Engineer: The target is a putative ModE-family transcriptional regulator from Pseudomonadota, and the site is a mostly helical surface. The binder is a nanobody, with residues numbered sequentially along each chain.

Target: MMNDPRISLRLHFESGLTFGRGKADLLQAIDEEGSISAAGRRMGMSYRRAWSLVEEMNLHFATPLVDSSRGGAKGGGAQLTERGRQALSDYRALEALLRDQGAGLLARLRGSQRSASS

Starting design: QVQLQESGGGLVQAGGSLRLSCAVSGIISNKYLSYWYRQAPGKQRELVAIIISKDITYYADSAKGRFTISRDNTKNTVYLQMDNLKPEDTAVYYCNAQTKSTSYWGQGTQVTVSS

Analyst: All structures here are computed, and each binding change reflects how a prediction model rates the interface, with nothing measured. Initially, the binder's CDR2 lies against target Q28, D31 and the helical stretch from R85 to A93. CDR1 meets target R92 and A96, CDR3 reaches R99, and the framework touches D100.

Engineer: Binder I52, in CDR2, rests against target Q28, L88, S89 and R92, with a backbone hydrogen bond to Q28. Does I52F hurt binding?

Analyst: Yes, predicted binding falls sharply. The variant has no reliable placement, so its contacts are unknown. The aromatic ring may be too bulky for the space among those residues.

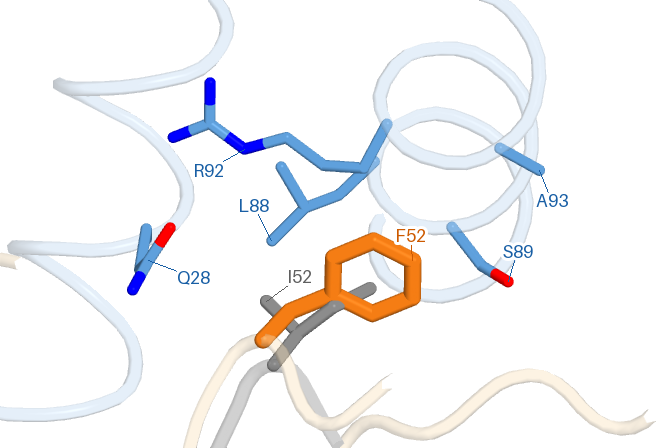
I52F near target Q28, L88, S89, R92 and A93, with the old side chain gray, the new one orange and target residues blue. Only one of the repeated predictions is pictured each time, with dashes for its possible hydrogen bonds; the text follows the consensus of the predictions, so the two can differ.

Engineer: Binder S53 hydrogen-bonds to target D31. Before I order S53K, does it hurt binding?

Analyst: Yes, binding is predicted to suffer badly, and no dependable pose emerges. Although lysine complements aspartate in charge, a short hydroxyl side chain probably fits here better.

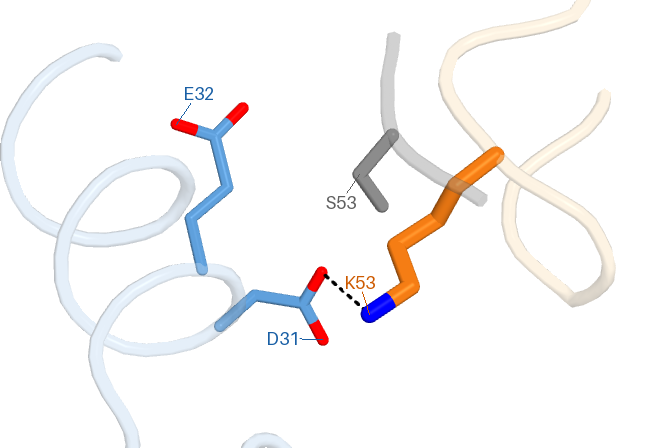
S53K beside target D31 and E32.

Engineer: Binder T102, in CDR3, has no lasting target contact. Might T102D bind more poorly?

Analyst: No, binding should be similar in the model. The aspartate also finds no steady partner, which may explain why, although binder I52 loses its backbone bond to target Q28. The starting design stays.

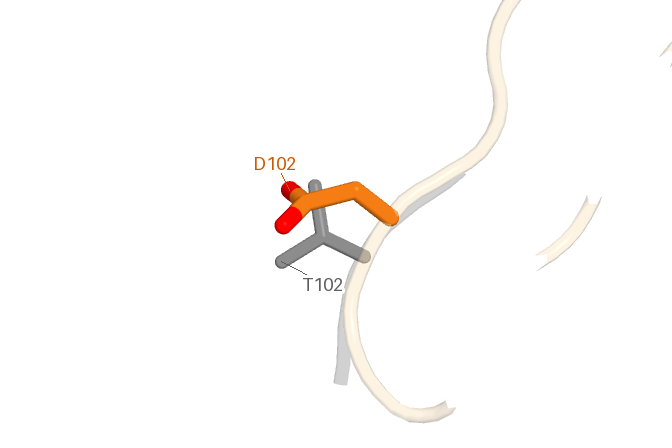
T102D, with no target residue near enough to draw.

Engineer: Binder L33 touches target R92, and binder I56 touches target D31 and R85. Does L33S+I56L gain or lose affinity?

Analyst: It loses predicted affinity and cannot be placed with confidence. Serine may give up packing against the arginine, or leucine may have the wrong shape, but the trial does not separate them.

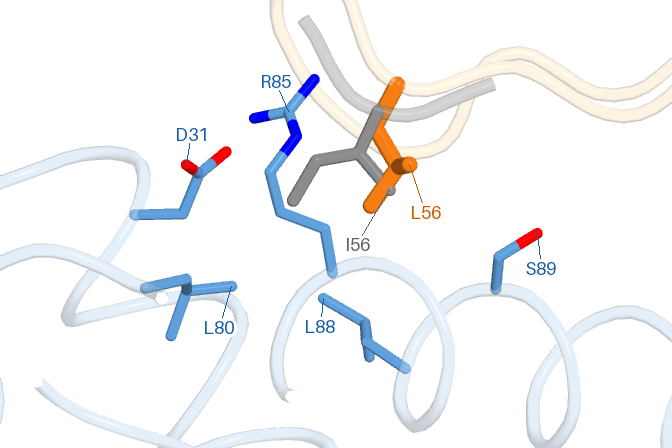
I56L among target D31, L80, R85, L88 and S89.

Engineer: Binder Y58, in CDR2, lies against target A93. Does Y58W hurt binding?

Analyst: No, it greatly helps predicted binding and is carried forward. Tryptophan covers target S89 as well as A93, and binder L47 gains contact with target L97, though the I52 backbone bond to target Q28 goes. The small serine and alanine plausibly leave room for a broad ring to settle on the helix.

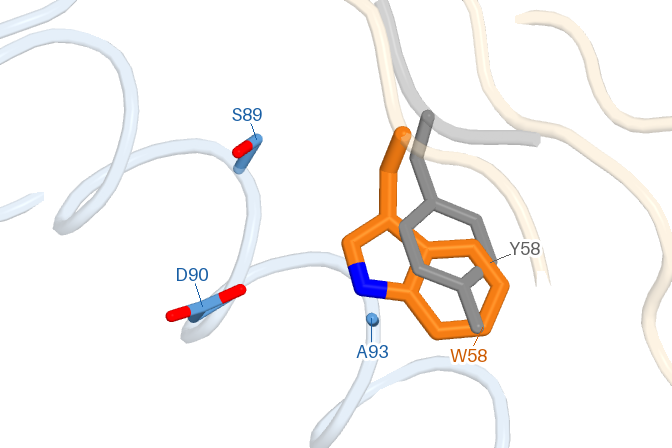
Y58W beside target S89, D90 and A93.

Engineer: In that design, binder I52 still nestles among target Q28, L88, S89 and R92. Before I order I52E, will binding suffer?

Analyst: Yes, severely in the prediction, which offers no trustworthy pose. Burying a charge beside target L88 probably costs more than any attraction to R92 repays.

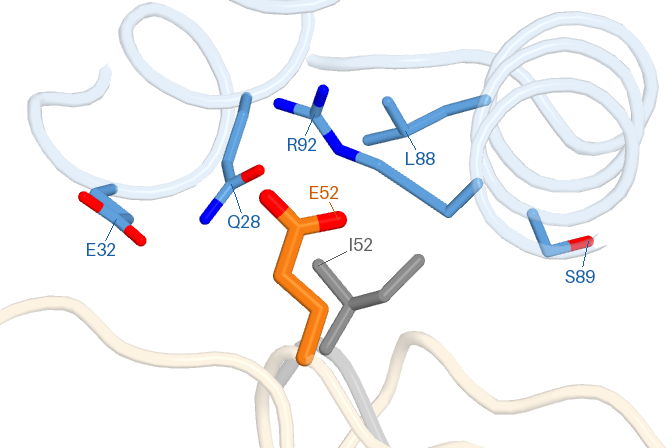
I52E overlaid on the earlier design's pose, with target Q28, E32, L88, S89 and R92.

Engineer: Binder W58 covers target S89 and A93. Might W58D bind more poorly?

Analyst: Yes, far poorer binding is expected, and the complex is uncertain. Aspartate removes the broad packing surface and may also be repelled by nearby target D90.

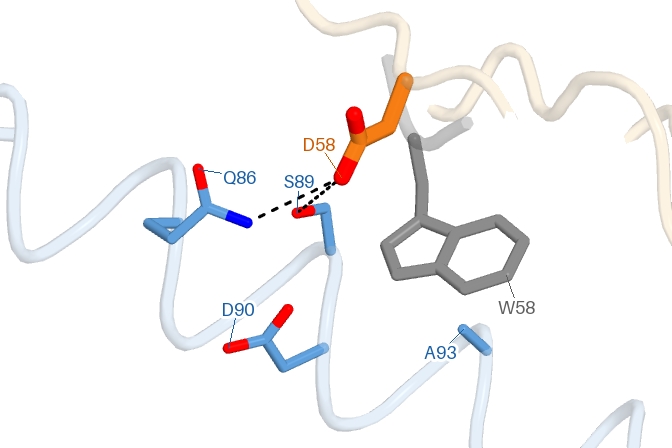
W58D near target Q86, S89, D90 and A93.

Engineer: S53R+W58D replaces both the serine bonded to target D31 and the tryptophan on target S89 and A93. Does it gain or lose affinity against the best design so far?

Analyst: It loses a great deal of predicted affinity, with no credible placement. W58D was already very damaging alone, so this says little about S53R.

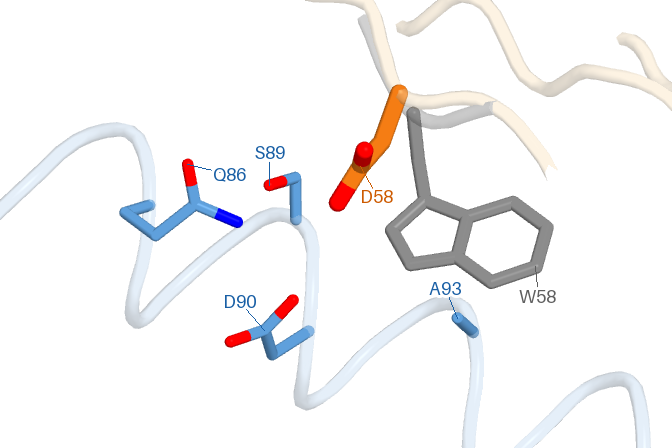
W58D overlaid on the earlier design's pose, with target Q86, S89, D90 and A93.

Engineer: Binder I56 sits against target D31 and R85. Does I56R hurt binding?

Analyst: Yes, modelled binding drops steeply, leaving no pose to interpret. Arginine could pair with target D31, but its length and charge may be unwelcome beside R85.

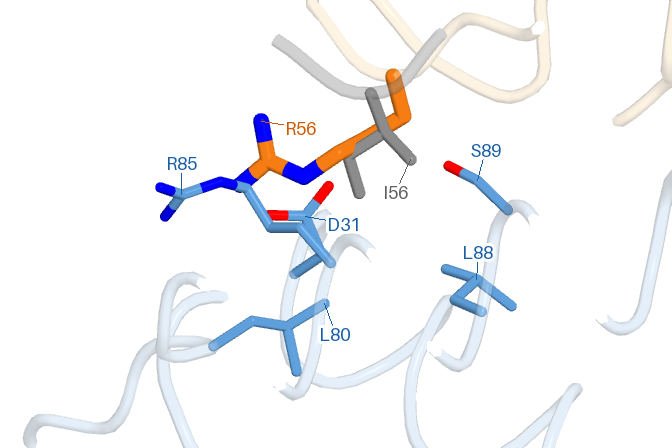
I56R among target D31, L80, R85, L88 and S89.

Engineer: Binder D55 only grazes target R85, and binder T102 has no steady partner. Before D55K+T102D goes on the order sheet, does it hurt binding?

Analyst: No, it actually helps in the prediction, and both changes join W58. K55 still just brushes target R85 and D102 remains unengaged, so the contacts do not explain the gain. The earlier neutral result for T102D points toward D55K, though that was in a different background.

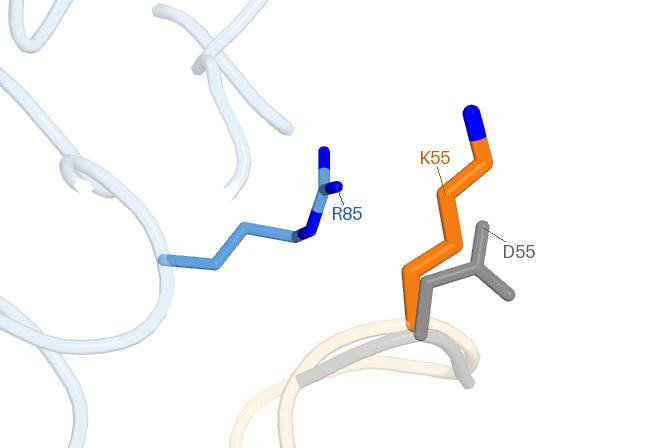
D55K near target R85.

Engineer: Might I52L, at the binder position surrounded by target Q28, L88, S89 and R92, bind more poorly?

Analyst: Yes, poorer binding is expected. Leucine keeps the last three contacts and trades packing against Q28 for a backbone hydrogen bond, while binder K100 gains a backbone bond to target R6. Since both side chains are hydrophobic and equal in size, isoleucine's branching seems to matter.

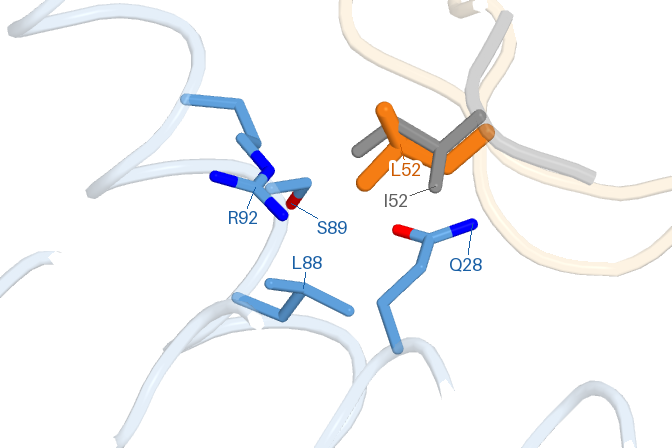
I52L among target Q28, L88, S89 and R92.

Engineer: Binder I50 touches target A93, next to that same cluster around binder I52. Does I50L+I52Q gain or lose affinity?

Analyst: It loses heavily in the model. L50 touches target R92 and A93, while Q52 meets Q28, L88 and R92, hydrogen-bonding to R92 but leaving S89. Binder L47 and I56 also add contacts. Burying a polar amide may outweigh all this, but neither change is isolated.

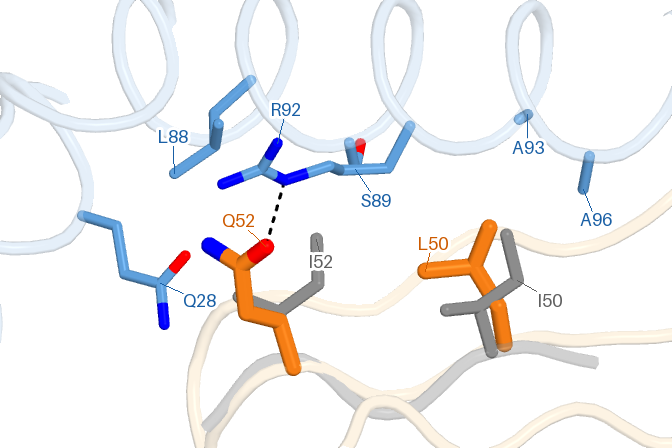
I50L+I52Q with target Q28, L88, S89, R92, A93 and A96.

Engineer: Back at binder I56, which leans on target D31 and R85, does I56T hurt binding?

Analyst: No, it improves predicted binding and is kept. Threonine hydrogen-bonds to target D31 while resting against R85 and L88, and binder S53 now touches target E32. This mixed patch seems to suit a small residue with a hydroxyl for the acid and a methyl for packing.

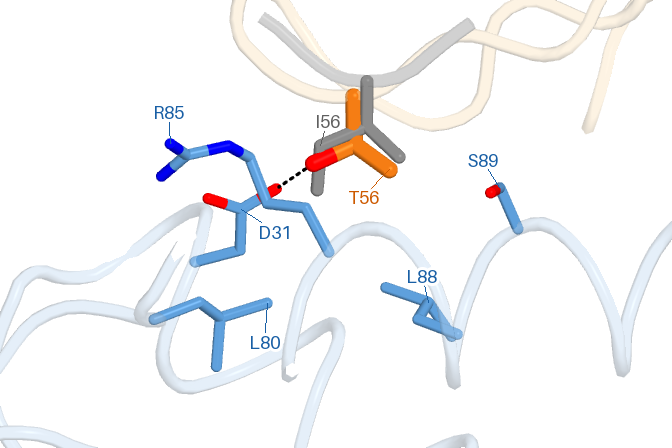
I56T among target D31, L80, R85, L88 and S89.

Engineer: Binder Q98, in CDR3, lies against target R99 and hydrogen-bonds to it. Before I order Q98K, does it hurt binding?

Analyst: Yes, predicted binding suffers. Lysine still touches R99 but cannot accept its hydrogen bond, and the like charges probably repel. Bonds from binder Q44 and R45 to target Q101 also disappear, as does the contact between binder S53 and target E32.

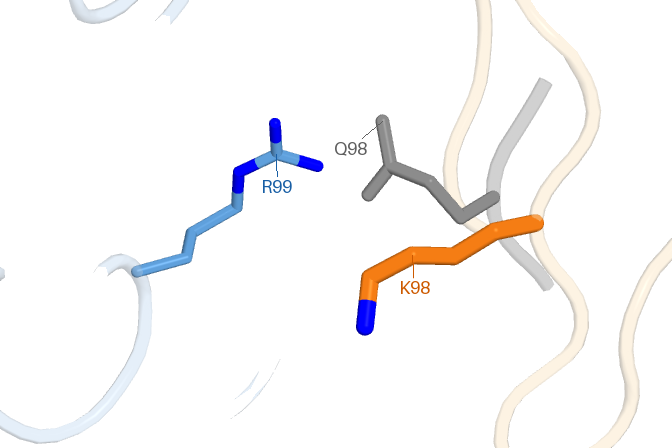
Q98K beside target R99.

Engineer: Might Q98D, replacing that same partner of target R99, bind more poorly?

Analyst: No, similar binding is expected. Aspartate keeps the packing and forms a salt bridge with R99, apparently an even trade for glutamine's hydrogen bond. The binder retains Q98.

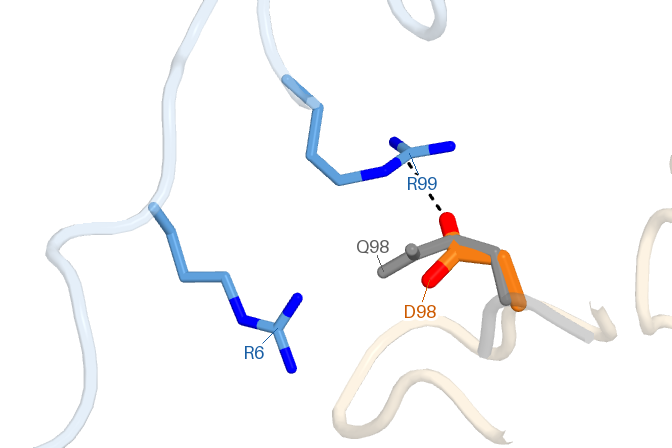
Q98D with target R6 and R99.

Engineer: In CDR1, binder K31 sits near the like-charged target R42, and binder Y35 rests on target A96. Does K31W+Y35Q gain or lose affinity?

Analyst: It loses predicted affinity. W31 finds no stable contact, and Q35 only skims target A96 and R99. Binder Y32 gains hydrogen bonds to target D25, Q28 and R92, but binder I50 leaves target R92 and binder S53 leaves target E32. Losing the ring over A96 may be the cost, though either change could contribute.

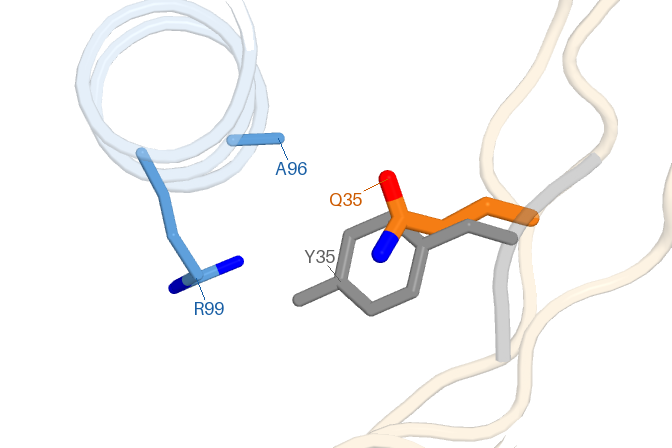
Y35Q near target A96 and R99.

Engineer: Binder I50 currently touches target R92 and A93, while binder S53 bonds to target D31 and touches E32. Does I50L+S53K hurt binding?

Analyst: Yes, the predicted loss is large. L50 keeps the same partners, and K53 lies along target D31 and E32, now bonding to the D31 backbone. Binder T56 and T57 gain contacts, while I52 loses target S89. Lysine is the likelier culprit, given its earlier result alone, but I50L is not cleared.

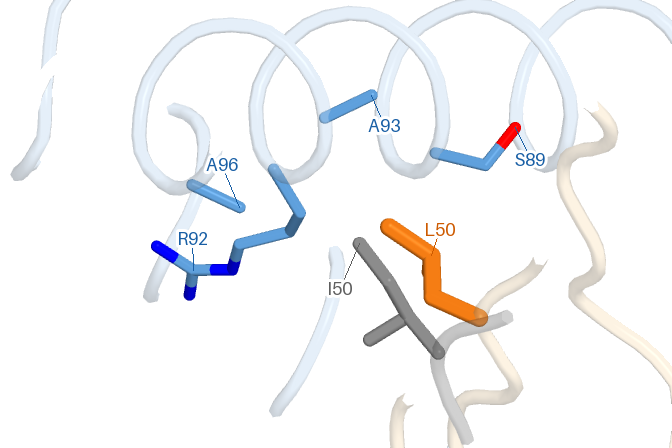
I50L among target S89, R92, A93 and A96.

Engineer: S53T+T57F changes that serine at target D31 and E32, plus a threonine that hardly reaches target S89. Before I order it, does it hurt binding?

Analyst: No, it helps predicted binding, and both changes are kept. T53 preserves the D31 hydrogen bond and fits against target Q28, D31 and E32, while F57 remains marginal at S89. Binder K55 now touches target D31 and bonds to its backbone, though binder I50 leaves target R92. The added methyl at 53 may tighten the fit, but the credit belongs to the pair.

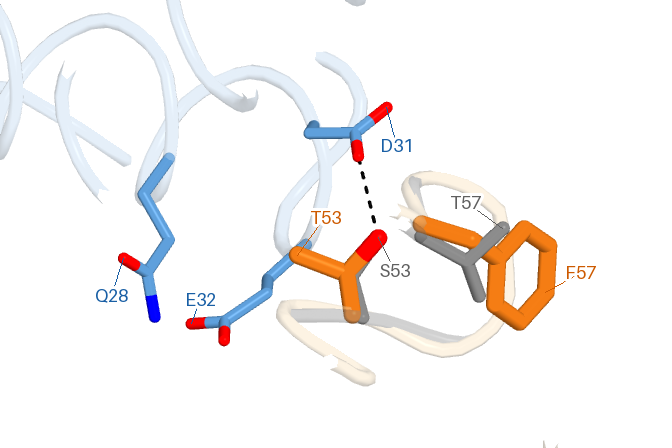
S53T+T57F with target Q28, D31 and E32.

Engineer: Binder K31 now forms a salt bridge with target E32, still near R42, and binder W58 covers target S89 and A93. Might K31R+W58V bind more poorly?

Analyst: Yes, much poorer binding is expected. R31 loses the salt bridge and presses against target R42. V58 keeps both partners, and binder I52 regains its backbone bond to target Q28, but binder L47 leaves target A93 and L97, and binder R45 loses its bond to target Q101. Charge repulsion and a smaller packing surface could both contribute.

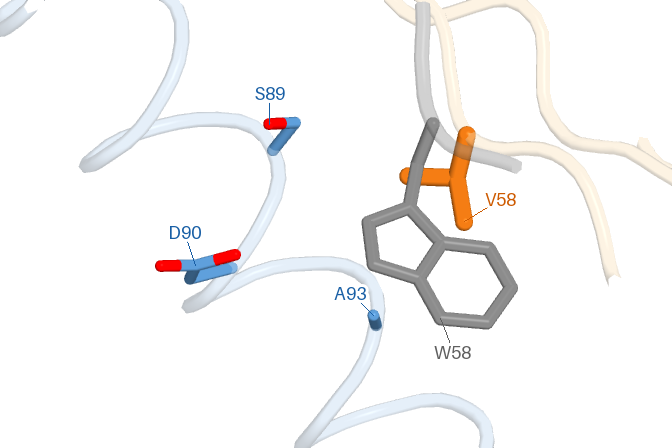
W58V beside target S89, D90 and A93.

Engineer: Which design comes out best overall?

Analyst: The one carrying S53T+D55K+I56T+T57F+Y58W+T102D. It is predicted to bind far better than the start, with a confidently modelled interface.

Final design: QVQLQESGGGLVQAGGSLRLSCAVSGIISNKYLSYWYRQAPGKQRELVAIIITKKTFWYADSAKGRFTISRDNTKNTVYLQMDNLKPEDTAVYYCNAQTKSDSYWGQGTQVTVSS

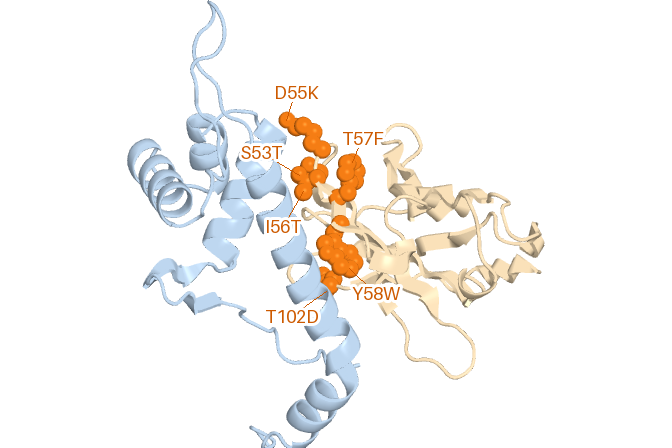
The final complex, with the target pale blue, the binder pale orange and side chains that differ from the start as orange spheres.

Engineer: What does this target want from a binder?

Analyst: The predictions favor a CDR2 that combines close hydrophobic packing with short polar side chains. They prefer isoleucine at 52, among target Q28, L88, S89 and R92, and tryptophan at 58, over target S89 and A93. Around target D31, they favor small hydroxyl residues at 53 and 56, both threonine in the best design. K55, F57 and D102 each arrived in a pair, so their separate value is uncertain.

Around that core, binder L33, Y35, L47 and I50 line the target helix from R92 to L97, and framework Y37, Q44 and R45 meet target D100 and Q101. Binder K31 pairs with target E32, and position 98 takes either glutamine or aspartate opposite target R99.

The predictions argue against reshaping I52, even to leucine, against aspartate at 58, and against long positive side chains at 53, 56 or 98. They favor side chains that fit, since neither a nearby opposite charge nor added contacts reliably improves modelled binding.